Client: What is the target?

Consultant: It is a cupin type-2 domain-containing protein, possibly just one domain of it. The site is a largely nonpolar face of strands and adjoining loops, with charged residues at its rim.

Client: The binder is a 63-residue minibinder. Here are the sequences.

Target: MDQNPVERVTLASLDLGDAARFSAVDVRRITIAPSIHPGAHWHDGPVFGVVESGSVHFRVGDQDEVILRSGDTFFEPGNATITRFDATNEGVTFLAWFPHPTGADPELTMGEFPPQDSTTPTAPRAR

Starting binder: SSMSKDEIIKLMAELLQYMIELAAYINNGDDDDDDDDDVEEVYELIKELLRIMRPLVRMLEQQ

Here is the predicted structure of the unmutated complex.
Amino acid sequence: MDQNPVERVTLASLDLGDAARFSAVDVRRITIAPSIHPGAHWHDGPVFGVVESGSVHFRVGDQDEVILRSGDTFFEPGNATITRFDATNEGVTFLAWFPHPTGADPELTMGEFPPQDSTTPTAPRAR
Amino acid sequence: SSMSKDEIIKLMAELLQYMIELAAYINNGDDDDDDDDDVEEVYELIKELLRIMRPLVRMLEQQ
């Protein structure tokens, strides 16, 4: 197993302003090594993406799985489990836009949403 | 003339602010009166905006 199977490069950090629903957006290029399966995760906001090369198995919750290839776009709803984002044997490189609150680290949270209790979810922040 | 780095960043930020509001519109329909045509149109608009975003990133990288 590769020691660094997911590579993330921040290409830009955009300021959307204090009145916006999310005050910042990071733009990243991410490469997942061939056949690496990072596991289920979720974000506290939407994620928008487009595949540049390779392919990835993509599934939100219990929806039908699709394979995304170069040029395909995807949308990850906030506060929803991404049950599959697994590189095929080709690997995958994609661009992604990560809206986040000011001062938050635009990281994913491993595991399922909601993490403990659906009435009082604590967003994973400040890592 | 071609777009400057600042102009690319500003345009990207404006498009993303719009995309975030479109995403919130889709998610805000948790009652039973969802209109499939409206939601599909909003989803297709997000996809089209993402196709615009890709060349903007490439232009930004050329700066």

How do they meet?

Consultant: Every structure and outcome here is computed, and none is measured. The binder's first helix runs from the target's L14 past W97 and F48 to F75. Its second helix also covers F48 and W97, and reaches V50, L95 and R29.

Client: The first step changes M to Q at position 12 and A to P at position 23.

Consultant: The predicted effect is strongly negative. Binder M12 lay against the target's L14, and A23 against P46, F48 and F75, but the variant cannot be placed reliably. Proline may disrupt the first helix, and glutamine is more polar than methionine; either could be responsible.

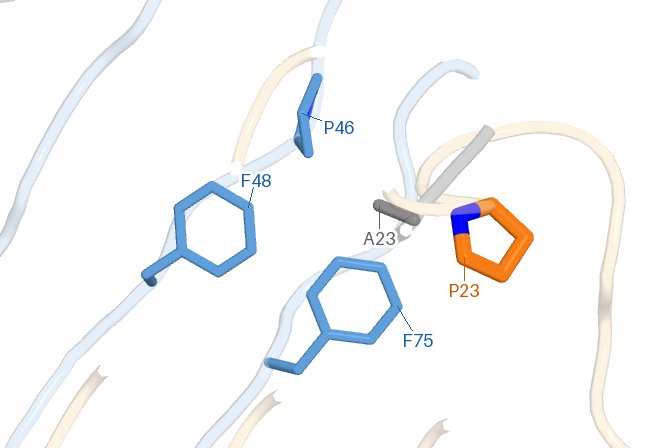
A to P at position 23, overlaid on the earlier pose near target P46, F48 and F75, with the old side chain gray, the new orange and target residues blue. Dashes in these pictures mark polar contacts in a single prediction; the text follows the consensus of the predictions, so the two can differ.

Client: What about M to F at position 12 with R to F at position 54?

Consultant: The calculation heavily disfavors the pair. M12 touched the target's L14 and R54, on the second helix, its V50; now the binding arrangement is uncertain. Rigid rings may fit poorly where flexible chains sat.

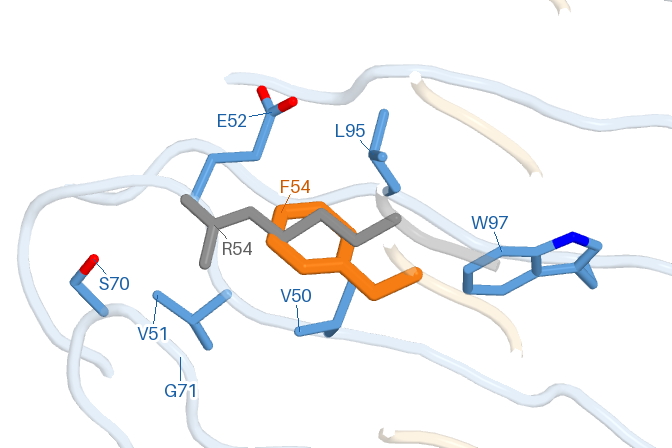
R to F at position 54, near target V50, E52, L95 and W97.

Client: And I to M at position 9 with M to P at position 12?

Consultant: Again the predicted effect is large and negative. Both original residues met the target's L14, and no dependable placement remains. Proline lacks the backbone hydrogen a helix needs, making it the likelier culprit, though neither change is tested alone.

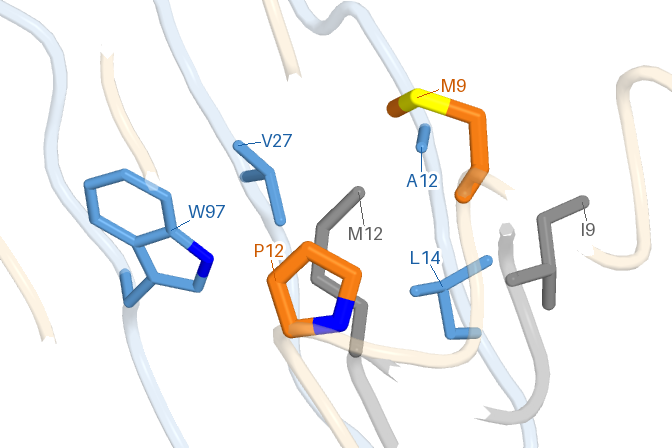
I to M at position 9 and M to P at position 12, near target A12, L14, V27 and W97.

Client: Next is M to L at position 19.

Consultant: This is favored by the calculation and becomes the running best. Leucine keeps methionine's contact with the target's F48, while binder I20 loses its own. The contacts do not explain the gain; perhaps leucine, a good helix former with less flexibility, settles against the ring more easily.

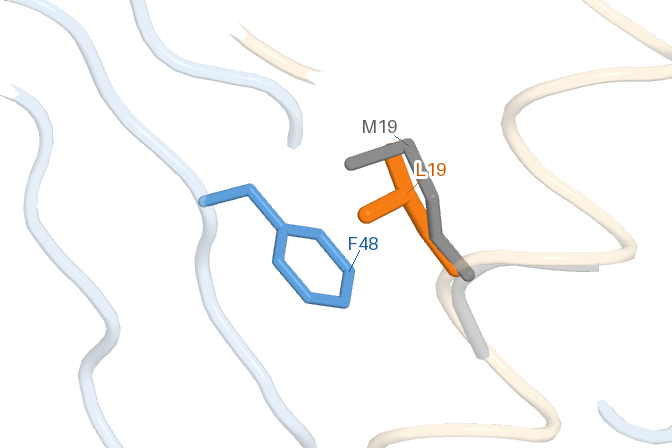
M to L at position 19, beside target F48.

Client: With L19 carried forward, what about L to K at position 16 and A to S at position 23?

Consultant: They are strongly disfavored by the calculation. Binder L16 rested on the target's V25 and W97, and A23 on P46, F48 and F75; the variant has no trustworthy position. Putting a charge and a hydroxyl into these greasy spots probably costs too much.

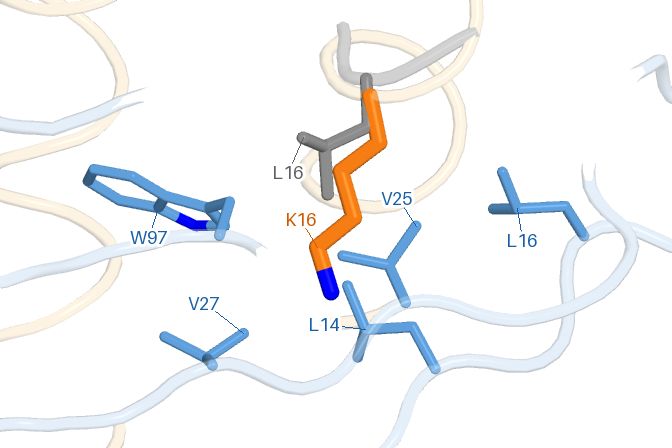
L to K at position 16, overlaid on the earlier pose near target V25, V27 and W97.

Client: How about L to I at position 19 and A to I at position 24?

Consultant: The predicted effect is sharply negative. Position 19 still meets the target's F48, and position 24 its R21. However, binder I9 and Q17 lose the target's L14 and L16 respectively, while binder R54 gains a hydrogen bond to the target's V51 backbone. Isoleucine branches close to the backbone, which may shift the first helix.

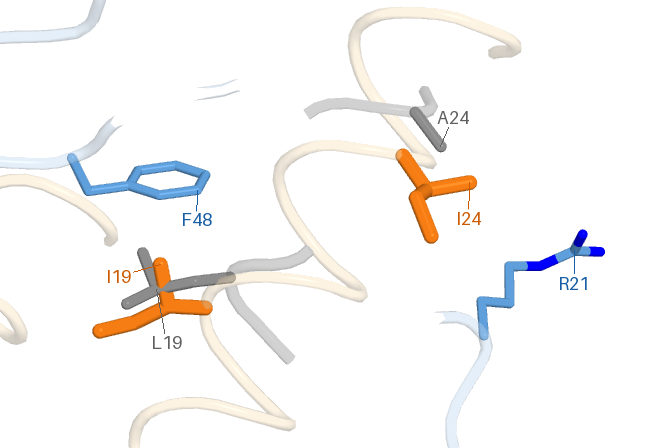
L to I at position 19 and A to I at position 24, with target F48 and R21.

Client: What follows from A to F at position 23 and L to Y at position 60?

Consultant: A large negative effect is predicted. F23 keeps alanine's partners, the target's P46, F48 and F75, and position 60 goes from grazing target A12 to grazing L11. Binder I20 and E21 both lose the target's R21. The ring at 23 may wedge the helix outward, although tyrosine could contribute.

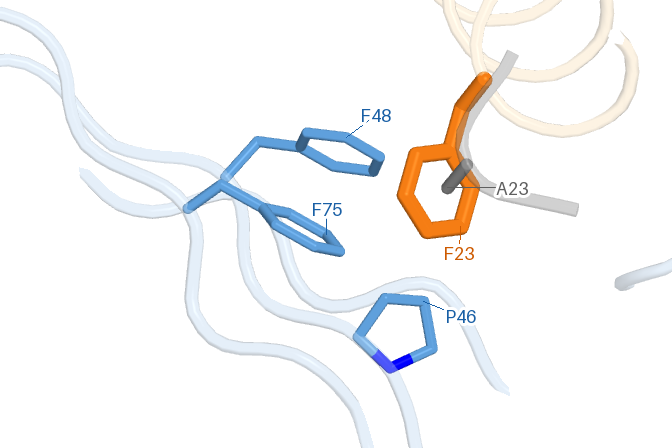
A to F at position 23, against target P46, F48 and F75.

Client: Take V to T at position 57.

Consultant: The predicted effect is neutral, so the running best stands. Valine touched the target's L95 and W97, whereas threonine retains only L95. Their similar shapes may be why the hydroxyl is tolerated.

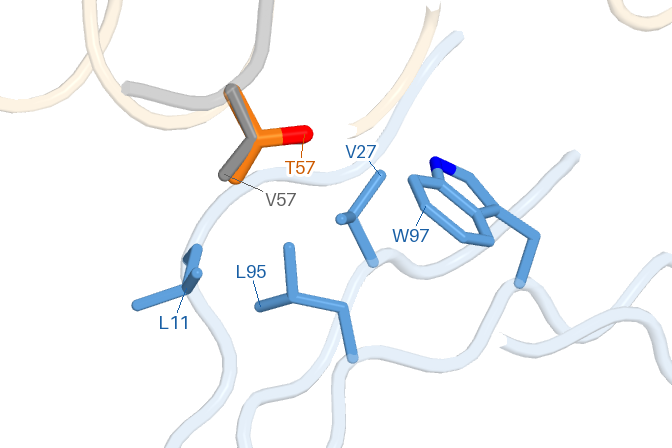
V to T at position 57, near target L11, V27, L95 and W97.

Client: And I to K at position 9?

Consultant: The calculation is essentially indifferent, and the change is not kept. Lysine leans on the target's L14 as isoleucine did, presumably using its carbon chain while its charge stays in water.

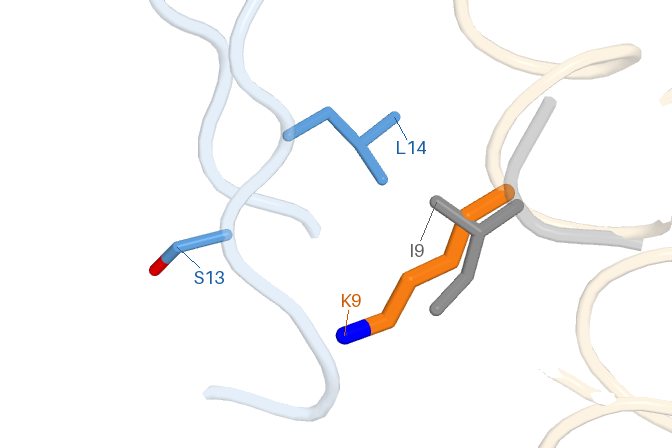
I to K at position 9, beside target S13 and L14.

Client: What of I to W at position 9 with M to I at position 53?

Consultant: That combination is heavily disfavored by the calculation. Binder I9 met the target's L14 and M53 its W97, and the model now cannot settle on a complex. Tryptophan may be too bulky, or isoleucine may lack methionine's reach.

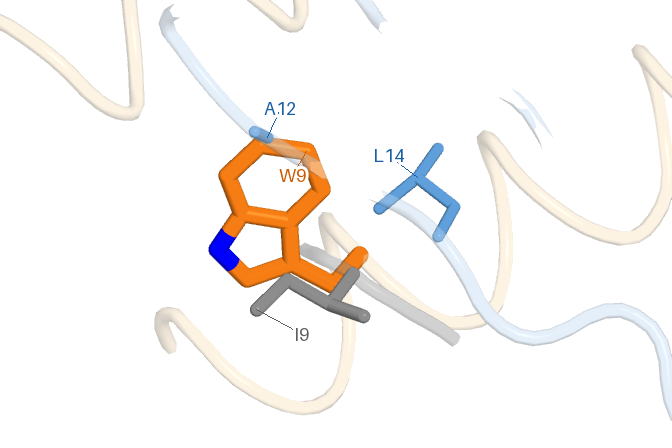
I to W at position 9, near target A12 and L14.

Client: The next step has I to A at position 26 and R to H at position 58.

Consultant: The predicted effect is about nil, and neither is kept. Alanine gives up isoleucine's contact with the target's F75. Histidine trades a salt bridge with target E52 for a hydrogen bond, and removes a positive charge from beside target R29. Losses and relief may cancel.

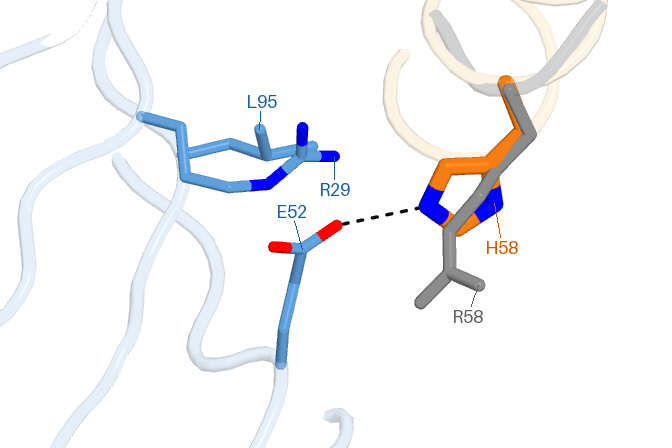
R to H at position 58, near target R29, E52 and L95.

Client: How do E to R at position 21 and R to W at position 54 fare?

Consultant: They are neither favored nor disfavored, leaving the running best unchanged. Tryptophan keeps the target's V50, adds G71 and L95, and both touches and hydrogen-bonds to E52. Meanwhile binder position 21 loses its salt bridge to target R21, and binder R58 its bridge to E52, possibly offsetting those gains. So an aromatic ring can fit at 54, and the earlier setback with phenylalanine there need not reflect bulk.

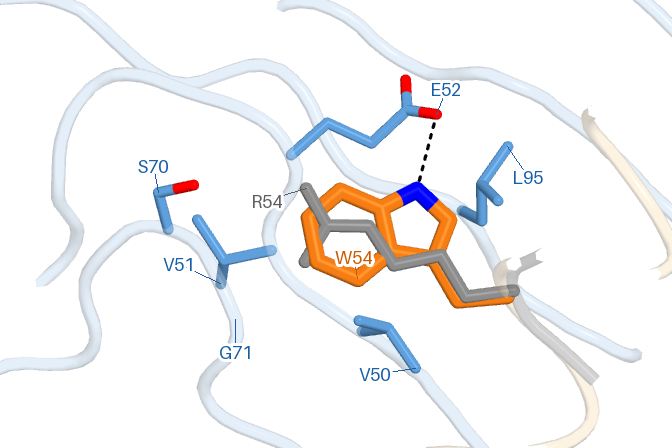
R to W at position 54, among target V50, E52, G71 and L95.

Client: What about A to V at position 23 and I to K at position 26?

Consultant: The predicted effect is negative, by a wide margin. Valine keeps the target's F48 and F75 but loses P46, and lysine abandons F75. Binder Q17 also moves from target L16 to A20. Losing I26 was tolerated in another pairing, so I suspect crowding by valine, though lysine's charge could matter.

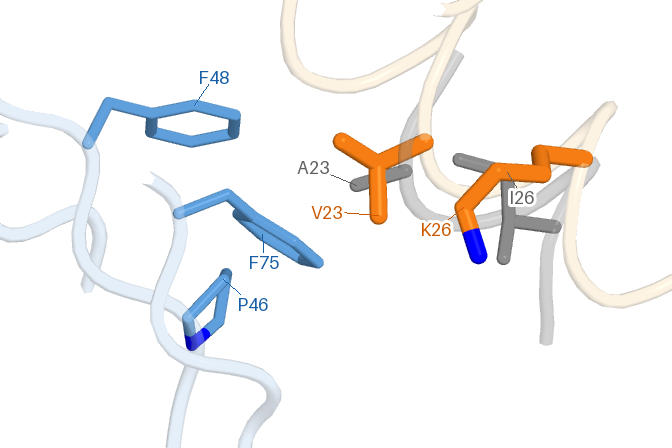
A to V at position 23 and I to K at position 26, near target P46, F48 and F75.

Client: Now I to K at position 9 together with L to T at position 50.

Consultant: The predicted effect is positive, and both changes enter the running best. K9 retains the target's L14. T50 keeps leucine's partners, target F48, T73 and W97, and adds G49. Binder L16 gains F48, I46 gains F75 and R51 gains T73, although I20 and E21 lose target R21. Since K9 alone was neutral, threonine probably supplies the benefit, its smaller size perhaps letting the helices sit closer to the strands.

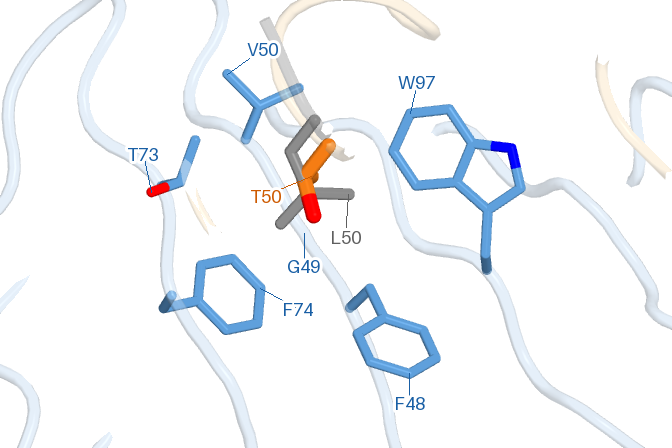
L to T at position 50, against target F48, G49, T73 and W97.

Client: On that design, what do Q to A at position 17 and E to L at position 61 do?

Consultant: The predicted effect is negligible, so they are not kept. Alanine only brushes the target's L16, losing glutamine's hydrogen bond to its backbone. Leucine exchanges a salt bridge with target R29 for contact with L11. Binder M12 gains W97, while R58 loses E52. Nonpolar contacts seem to compensate for polar ones.

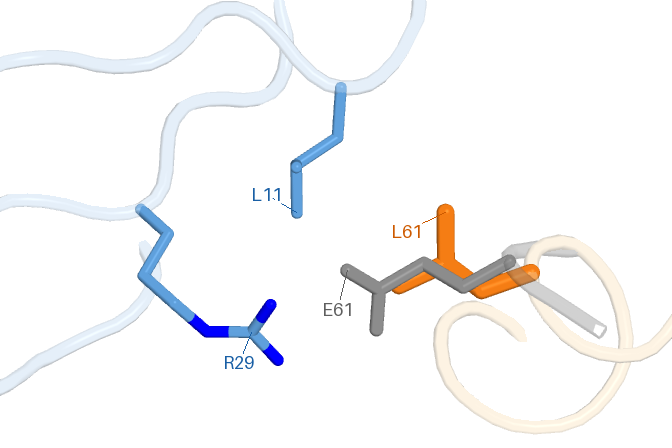
E to L at position 61, near target L11 and R29.

Client: And I to Y at position 20 with I to Q at position 46?

Consultant: The calculation strongly disfavors them. Tyrosine keeps the target's F22 and P99 and adds R21 and P46, while glutamine still meets F48 and F75. But binder L16 loses F48, and Q17 leaves target L16 for F22. Tyrosine may displace the helix, or glutamine's amide may suit the aromatic patch poorly.

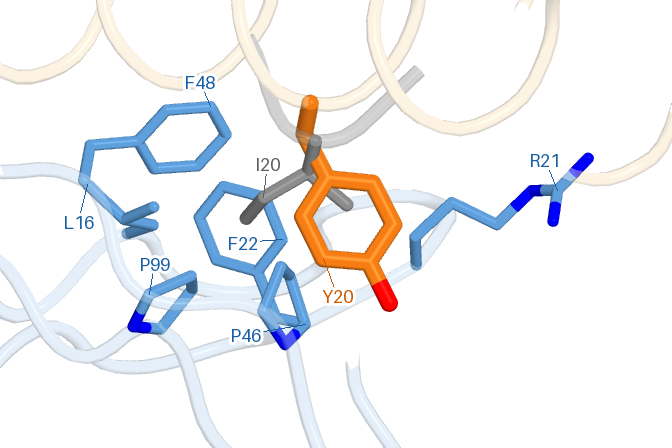
I to Y at position 20, among target R21, F22, P46 and P99.

Client: Which design is best overall?

Consultant: The one with I to K at position 9, M to L at position 19 and L to T at position 50. It is favored over the start, and its interface is predicted with confidence.

Final binder: SSMSKDEIKKLMAELLQYLIELAAYINNGDDDDDDDDDVEEVYELIKELTRIMRPLVRMLEQQ

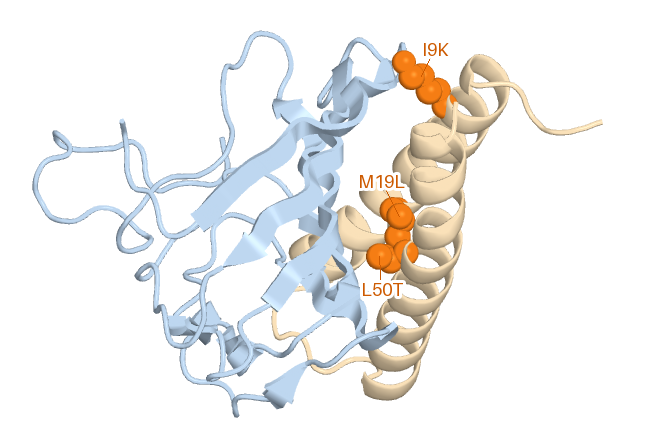
The final complex, with the target pale blue, the binder pale orange and side chains that differ from the start as orange spheres.

Client: So what does this target want from a binder?

Consultant: The predictions favor close, mostly nonpolar coverage of its F48, F75 and W97. On the binder, that means aliphatic L16, L19, I20 and I46, flexible M53, and small residues where the fit appears tight: alanine at 23 and threonine at 50. M12 against the target's L14 also looks worth keeping. The edges are more forgiving, accepting lysine at 9 and threonine at 57, and the salt bridges from binder positions 21, 58 and 61 seem replaceable.

The predictions argue against proline in the first helix, anything larger than alanine at 23, and charges or amides on the nonpolar patch. Those warnings come from paired changes, so the blame on any single residue is inferred. Extra contacts from a bigger side chain do not by themselves improve predicted binding.